# Reading the interface of a minibinder for a DinB family protein

The target is a DinB family protein from a Chloroflexia bacterium.

Target sequence: MATQTSTIALEDFRSGFLINWEEAFTDVTGIFLDKGTSMFETLATISAEEASRPVGGGCANIAAQVNHIWFYLDLTNRLGRGEDVGKPDWDGSWRVGKVDDDEWRRLVDQLRDAYEEVKRFASSFEGWDERFIGGAFGMLAHCAYHLGEIRACLCVIKGNRDNGA

Starting binder sequence: SSSSGLSGLSPEARAWALAFLAVSISKELNFYKDDPDEELERKARRLTRRRAERDGFDDDDEEELLRLVRRLVLGE

Folding the sequences together gives this model.
């Protein structure tokens, strides 16, 4: 039984996670995103007015989407730090309406901080195994899924049928 | 199953390891947020047991996971 056919090195998984984590948020290398379509590249093109704009159908606006992504990461980071988080208000994570320029900047900045904290943890965490691989993929997928919703909303808001995303 | 245990991790690493699962389970339980607390407690125990069995947690790790899930779902 060859160990190389039934195992992977922890560092190889960590590197694979981190490359995908960075692609989703900051540094597209073509794994699953087109050039220029990472989270922070996308959010940098969005004004507070656009982030606030209702998108119809009971759907969350872009500001609410960003807050919801942050809420999930922040909850995980706080719990991972050993903080007493109480009972989180999941419904409240979506209750963002109109934001001014300062509020929009803060939403984006706090998401960036939460993204960076996950990145720091992933870089040093020694407990990677099959249980956490699935959770790590789930966290990445959740963020990428909401990036897709943000980009679809942005397409509607800007009146473009397809902006090449 | 010993490769799935958490006993060899630092307290910080163990806390993070459990955080991933607890948040995931609590998100699933949010589908049932309108249930009475007694039903949420029962579901929390069932889902935590299922995940612990799937992932080979020992009893101590499972109990800690349950404590975190109950905190997130019931505020305890």
């Amino acid at each position: 039984m060859a160990t190389q056919t039934s195992t992977i090195a922890l560092e190889d998984f960590r590197s694979g996670f981190l490359i995908n984590w960075e692609e989703a948020f900051t540094d597209v290398t073509g794994i699953f995103l087109d050039k220029g379509t990472s989270m922070f590249e996308t959010l940098a093109t969005i004004s507070a007015e656009e982030a606030s704009r209702p998108v119809g159908g009971g759907c969350a606006n872009i500001a609410a989407q960003v807050n919801h992504i942050w809420f999930y990461l922040d909850l995980t980071n706080r719990l991972g730090r050993g903080e007493d988080v109480g009972k989180p208000d999941w419904d409240g994570s979506w209750r963002v309406g109109k934001v001014d320029d300062d509020e929009w900047r803060r939403l984006v900045d706090q998401l960036r901080d939460a993204y960076e904290e996950v990145k720091r943890f992933a870089s040093s965490f020694e407990g990677w195994d099959e249980r956490f691989i699935g959770g790590a993929f789930g966290m990445l997928a959740h963020c990428a899924y909401h990036l897709g919703e943000i980009r679809a909303c942005l397409c509607v808001i800007k009146g473009n049928r397809d902006n090449g995303a | 199953s010993s490769s799935s245990g958490l006993s060899g991790l630092s307290p910080e690493a163990r806390a993070w390891a459990l955080a991933f699962l607890a948040v995931s389970i609590s998100k699933e339980l949010n589908f049932y947020k309108d249930d009475p607390d007694e039903e949420l407690e029962r579901k929390a125990r069932r889902l935590t047991r299922r995940r612990a069995e799937r992932d080979g947690f020992d009893d101590d790790d499972e109990e800690e996971l349950l404590r975190l899930v109950r905190r997130l779902v019931l505020g305890e």

Every structure and every shift in binding described here is computed from a model of the interface, not measured.

## The binder's first and second helices

Is Lys27Tyr, on the binder's first helix, worth making?

Prediction: Probably not; binding is expected to fall. Lys27 lies against the target's Tyr72 and Trp90, whereas the tyrosine variant has no reliably modelled pose. A rigid ring may fit poorly where a flexible chain fits. The starting design stays.

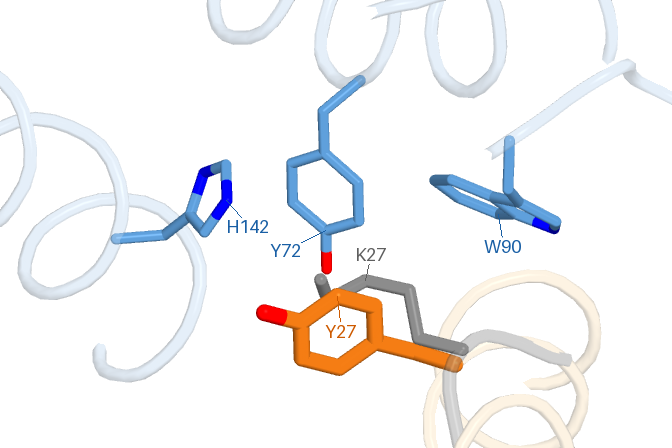
Lys27Tyr, with the old side chain in gray, the new one in orange, and the target's Tyr72, Trp90 and His142 in blue. Here and below, any dashes link polar atoms that lie close in one sampled model; some don't hold up in repeat predictions, and the text doesn't count them.

Does Glu12Arg + Asp55Tyr help or harm binding?

Prediction: It helps greatly. On the first helix, Glu12 only grazes the target's Gly80, while Arg12 reaches its Phe121. On the second, Tyr55 keeps aspartate's contact with target Arg131 and adds Glu130. Binder Ser26 gains a hydrogen bond to target Trp90, though binder Phe20 and Phe57 let go of target Phe121 and Arg131, respectively. The larger side chains may cover more surface, but neither can take the credit alone. Both are carried forward.

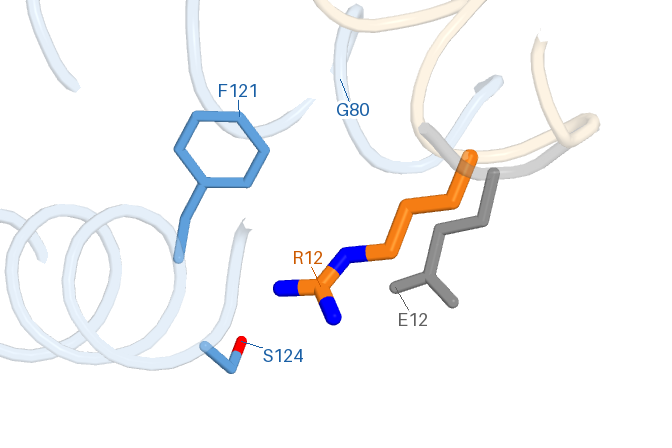
Glu12Arg beside the target's Gly80, Phe121 and Ser124.

Is Ala19Pro an upgrade on the best design so far?

Prediction: No, a large downgrade. Ala19, in the first helix, rests against target Leu79, and with proline the binder cannot be placed with confidence. Proline lacks the backbone NH that a helix needs, so it probably distorts this one. Alanine stays.

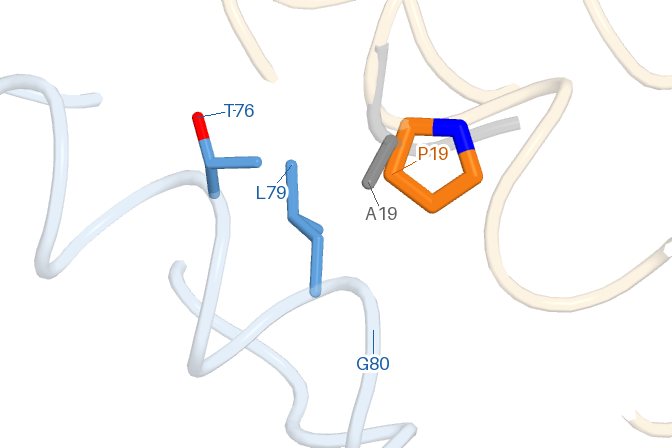
Ala19Pro with the target's Thr76, Leu79 and Gly80.

Would Tyr55Gln be worthwhile?

Prediction: Probably not; modelled binding weakens. Glutamine still touches target Arg131 and adds a hydrogen bond to its backbone, but gives up Glu130. Binder Phe20 also regains target Phe121. Since these gains do not compensate, tyrosine's broad ring seems more useful here than an extra polar bond, and it is kept.

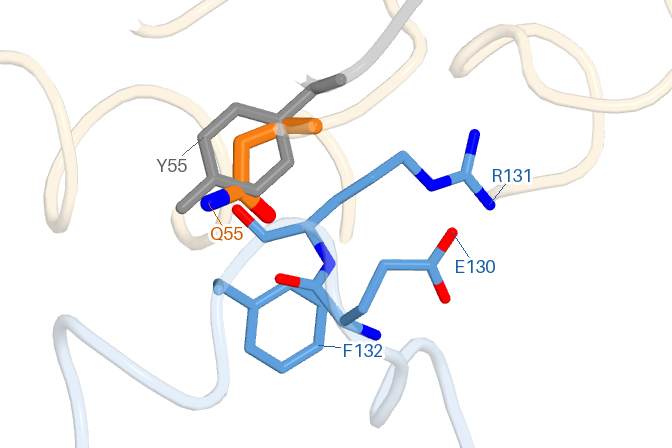
Tyr55Gln near the target's Glu130, Arg131 and Phe132.

Put plainly, does Asn30Asp help or harm?

Prediction: It harms, badly. Near the end of the first helix, Asn30 leans on target Trp90 and hydrogen-bonds to target Asp91. Aspartate keeps the ring contact but cannot donate that bond, and it sets one negative charge beside another, a likely cause of the loss. Binder Ser26 also loses its hydrogen bond to Trp90. Asparagine stays.

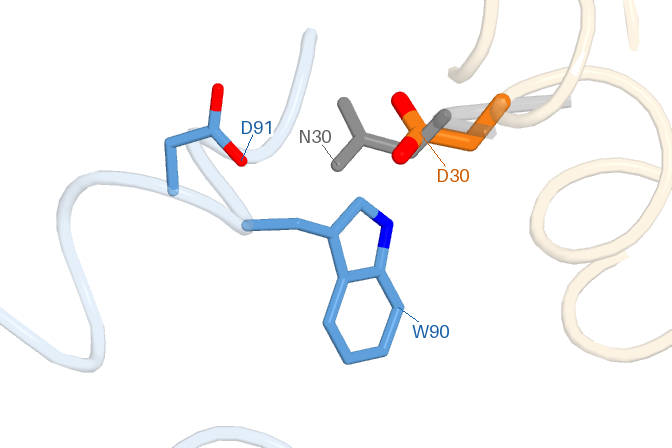
Asn30Asp beside the target's Trp90 and Asp91.

Does Ala19Tyr count as an upgrade?

Prediction: No, a steep downgrade. Alanine sits against target Leu79, but no dependable pose emerges with tyrosine. Together with the proline result, this suggests that the position needs a residue both small and comfortable in a helix. The change is dropped.

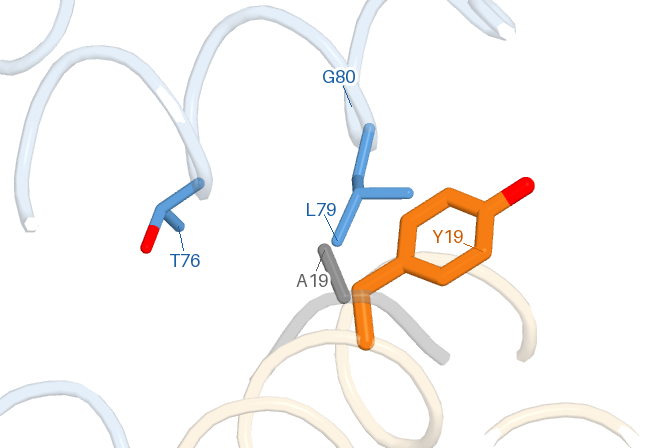
Ala19Tyr with the target's Thr76, Leu79 and Gly80.

## The binder's opening loop and the face of its first helix

What about Leu6Ile, in the opening loop: is it worth it?

Prediction: Probably not; binding is expected to drop sharply. Leu6 merely brushes target Arg131, and isoleucine makes no lasting contact, which hardly explains so large an effect. Nearby, binder Gly5 loses a backbone hydrogen bond to Arg131, and binder Leu9 loses contact with the same residue. Branching closer to the backbone may reshape the loop. Leucine stays.

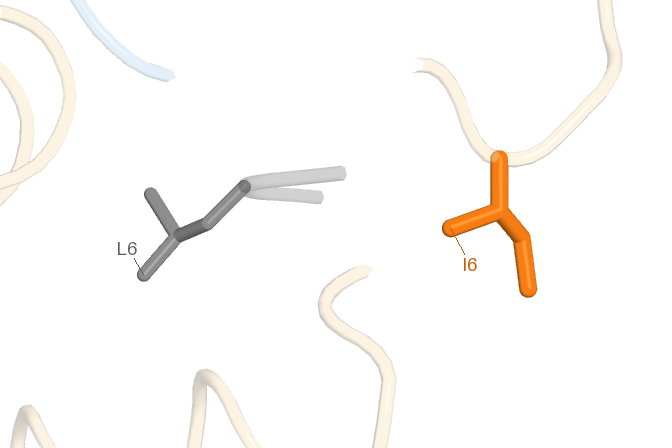
Leu6Ile, with the old binder laid onto the new pose and no target residue near enough to draw.

Does Lys27Glu help binding or harm it?

Prediction: It helps. In the best design so far, Lys27 touches only target Trp90. Glutamate lies against both Tyr72 and Trp90 and hydrogen-bonds to the target's His68 and His142. Its carboxylate probably suits those histidines better than lysine's amine or tyrosine's bulky ring. Elsewhere, binder Tyr55 trades target Glu130 for Gly134, and target Arg131 gains binder Phe57 while losing Leu9. Glu27 is carried forward.

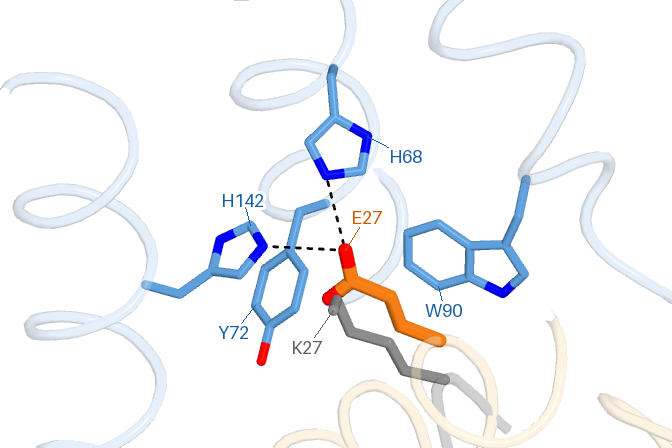
Lys27Glu among the target's His68, Tyr72, Trp90 and His142.

Is Phe20Met, midway along the first helix, an upgrade?

Prediction: Yes, an upgrade. Both side chains meet the target's nonpolar patch of Phe132, Gly135, Ala136 and Met139. Methionine gives up target Thr76, while binder Trp16 now reaches target Val118. A flexible, greasy chain may follow this surface better than a ring and let its neighbour settle in. Met20 joins the best design so far.

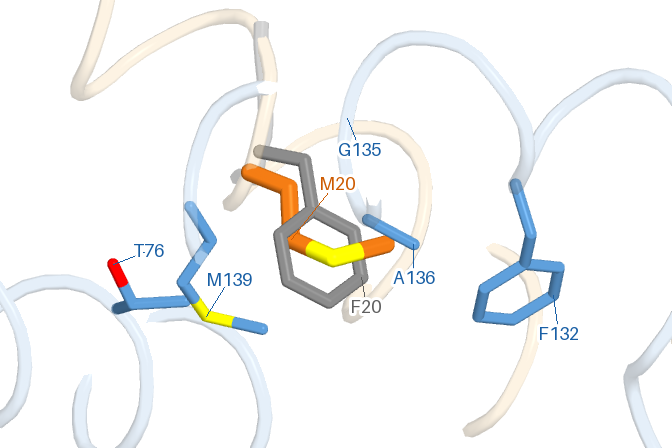
Phe20Met with the target's Thr76, Phe132, Gly135, Ala136 and Met139.

Is there anything to gain from Ala15Arg?

Prediction: Not for binding; little change is expected. This first-helix alanine touches target Gly80. Arginine does too, and adds a hydrogen bond to its backbone. The cost of restraining a long side chain and shedding its water may cancel that gain. Alanine stays.

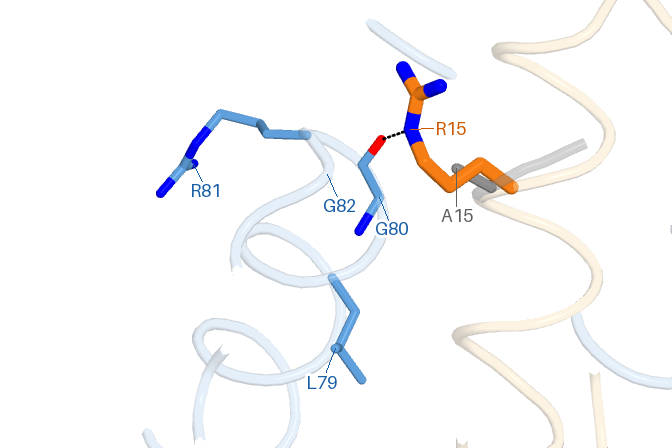
Ala15Arg near the target's Leu79, Gly80, Arg81 and Gly82.

Is Ser3Lys + Asn30Leu helpful or harmful?

Prediction: Harmful. Position 3, in the opening loop, has no steady hold on the target with either residue. Leu30 keeps target Trp90 but forfeits the hydrogen bond to Asp91. Trp90 also loses its contact with binder Val23 and its hydrogen bond to Ser26, though it gains one with the backbone of binder Leu72. The contacts point to position 30, but this step does not separate the changes. Neither is kept.

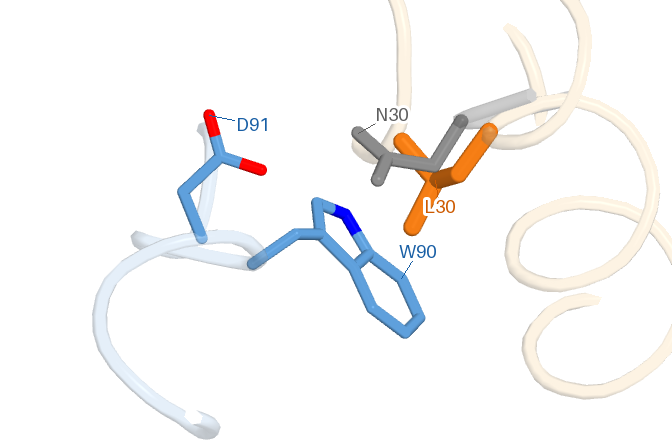
Asn30Leu beside the target's Trp90 and Asp91.

## The rim and centre of the interface

Would Ser2Asn be an upgrade?

Prediction: No, more of a sidegrade. Near the tip of the opening loop, neither residue stays in touch with the target, so this probably just swaps one water-facing polar group for another. Serine stays.

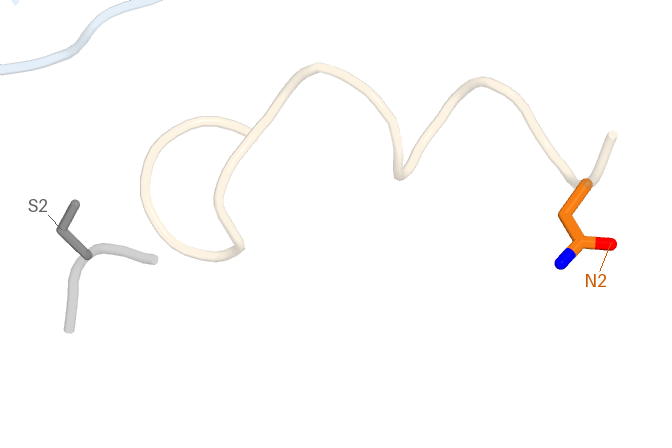
Ser2Asn, with the old binder overlaid on the new pose and no target residue within drawing range.

Is Leu9Asp + Leu21Ile worth making?

Prediction: Not for binding, which is expected to stay about level. In the loop, Leu9 touches the target's Gly127, Asp129, Arg131 and Phe132, and aspartate holds none of them. In the first helix, Leu21 skims target Gly134 and Gly135, and isoleucine only Gly135. The contacts do not explain why losing so much costs so little. Both leucines stay.

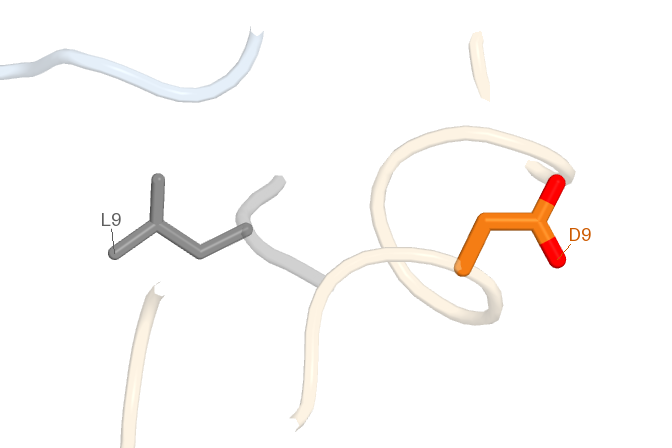
Leu9Asp, with the old binder laid onto the new pose and no target residue close enough to show.

Does Ser3His help or harm?

Prediction: Neither, really. Like serine and lysine at this loop position, histidine finds no steady partner on the target, so its ring presumably remains in water. The best design so far is unchanged.

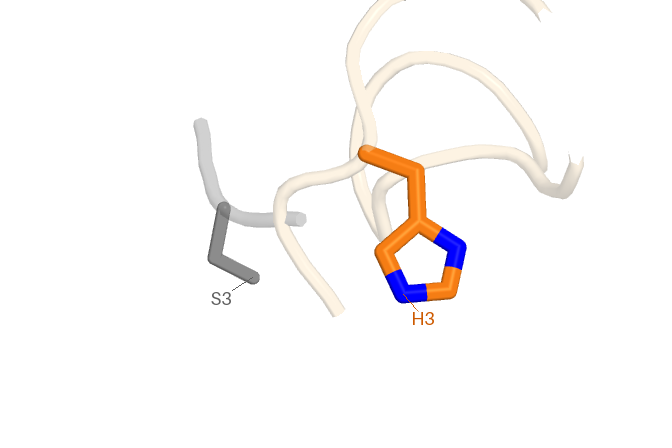
Ser3His, with the old binder superimposed on the new pose and no target residue near enough to appear.

Is Leu9Phe an upgrade?

Prediction: No, a sideways move. Phenylalanine keeps the target's Asp129 and Arg131 but loses Gly127 and Phe132. Along with the step that put aspartate here, this suggests that the side chain contributes less than its contacts imply. Leucine stays.

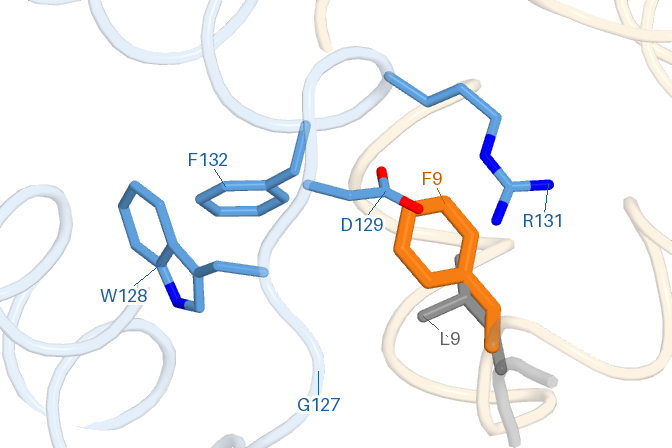
Leu9Phe with the target's Gly127, Trp128, Asp129, Arg131 and Phe132.

Would Glu27Lys pay off?

Prediction: Probably not; computed binding falls a long way. Lysine still lies against the target's Tyr72 and Trp90, but the hydrogen bonds to His68 and His142 vanish. Binder Met20, Ser26 and Lys33 also lose their packing against target Met139, Trp90 and Asp91, respectively. The histidine bonds may therefore help seat much of the helix. Glutamate stays.

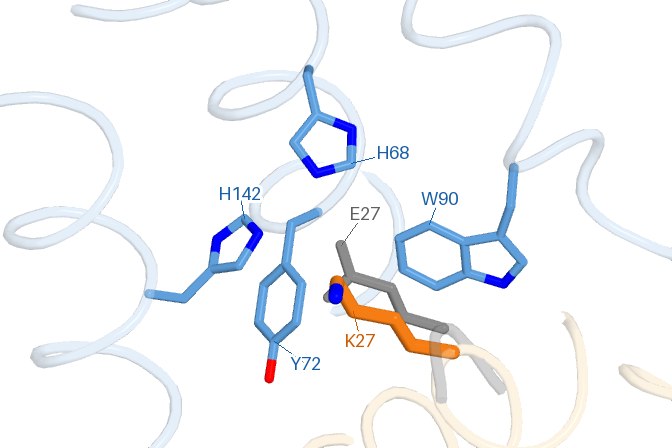
Glu27Lys among the target's His68, Tyr72, Trp90 and His142.

## The whole interface

The best design overall carries Glu12Arg + Phe20Met + Lys27Glu + Asp55Tyr. It is predicted to bind far better than the start, and its interface is modelled with confidence.

Final binder sequence: SSSSGLSGLSPRARAWALAMLAVSISEELNFYKDDPDEELERKARRLTRRRAERYGFDDDDEEELLRLVRRLVLGE

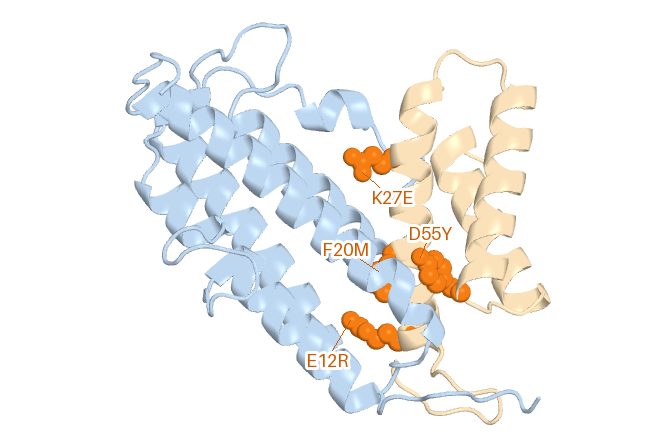
The whole final complex, with the target in pale blue, the binder in pale orange and the side chains that differ from the start as orange spheres.

So what does this target want from a binder? The predictions favor a helix that offers nonpolar side chains first and polar partners further along. Binder Trp16 spreads across the target from Thr76 to Phe121 and Phe132, flexible Met20 suits the patch around Met139, and Val23 meets Tyr72 and Trp90. Small Ala19 fits against target Leu79.

In the polar stretch, they favor glutamate at binder position 27 for the target's His68 and His142, and a neutral hydrogen-bond donor, asparagine, at position 30 for its Asp91. Binder Ser26 bonds to target Trp90, and binder Lys33 forms a salt bridge with Asp91. Like Trp16 and Val23, these two are judged from contacts alone.

Around that core, the predictions favor binder Arg12 together with Tyr55, whose ring ends up against target Gly134, and leucine over isoleucine at position 6. Binder positions 2, 3, 9 and 15 appear tolerant. The things to avoid in the binder are proline or a bulky ring at 19, lysine or tyrosine at 27, glutamine in place of Tyr55, and a negative charge, or probably a purely nonpolar side chain, at 30.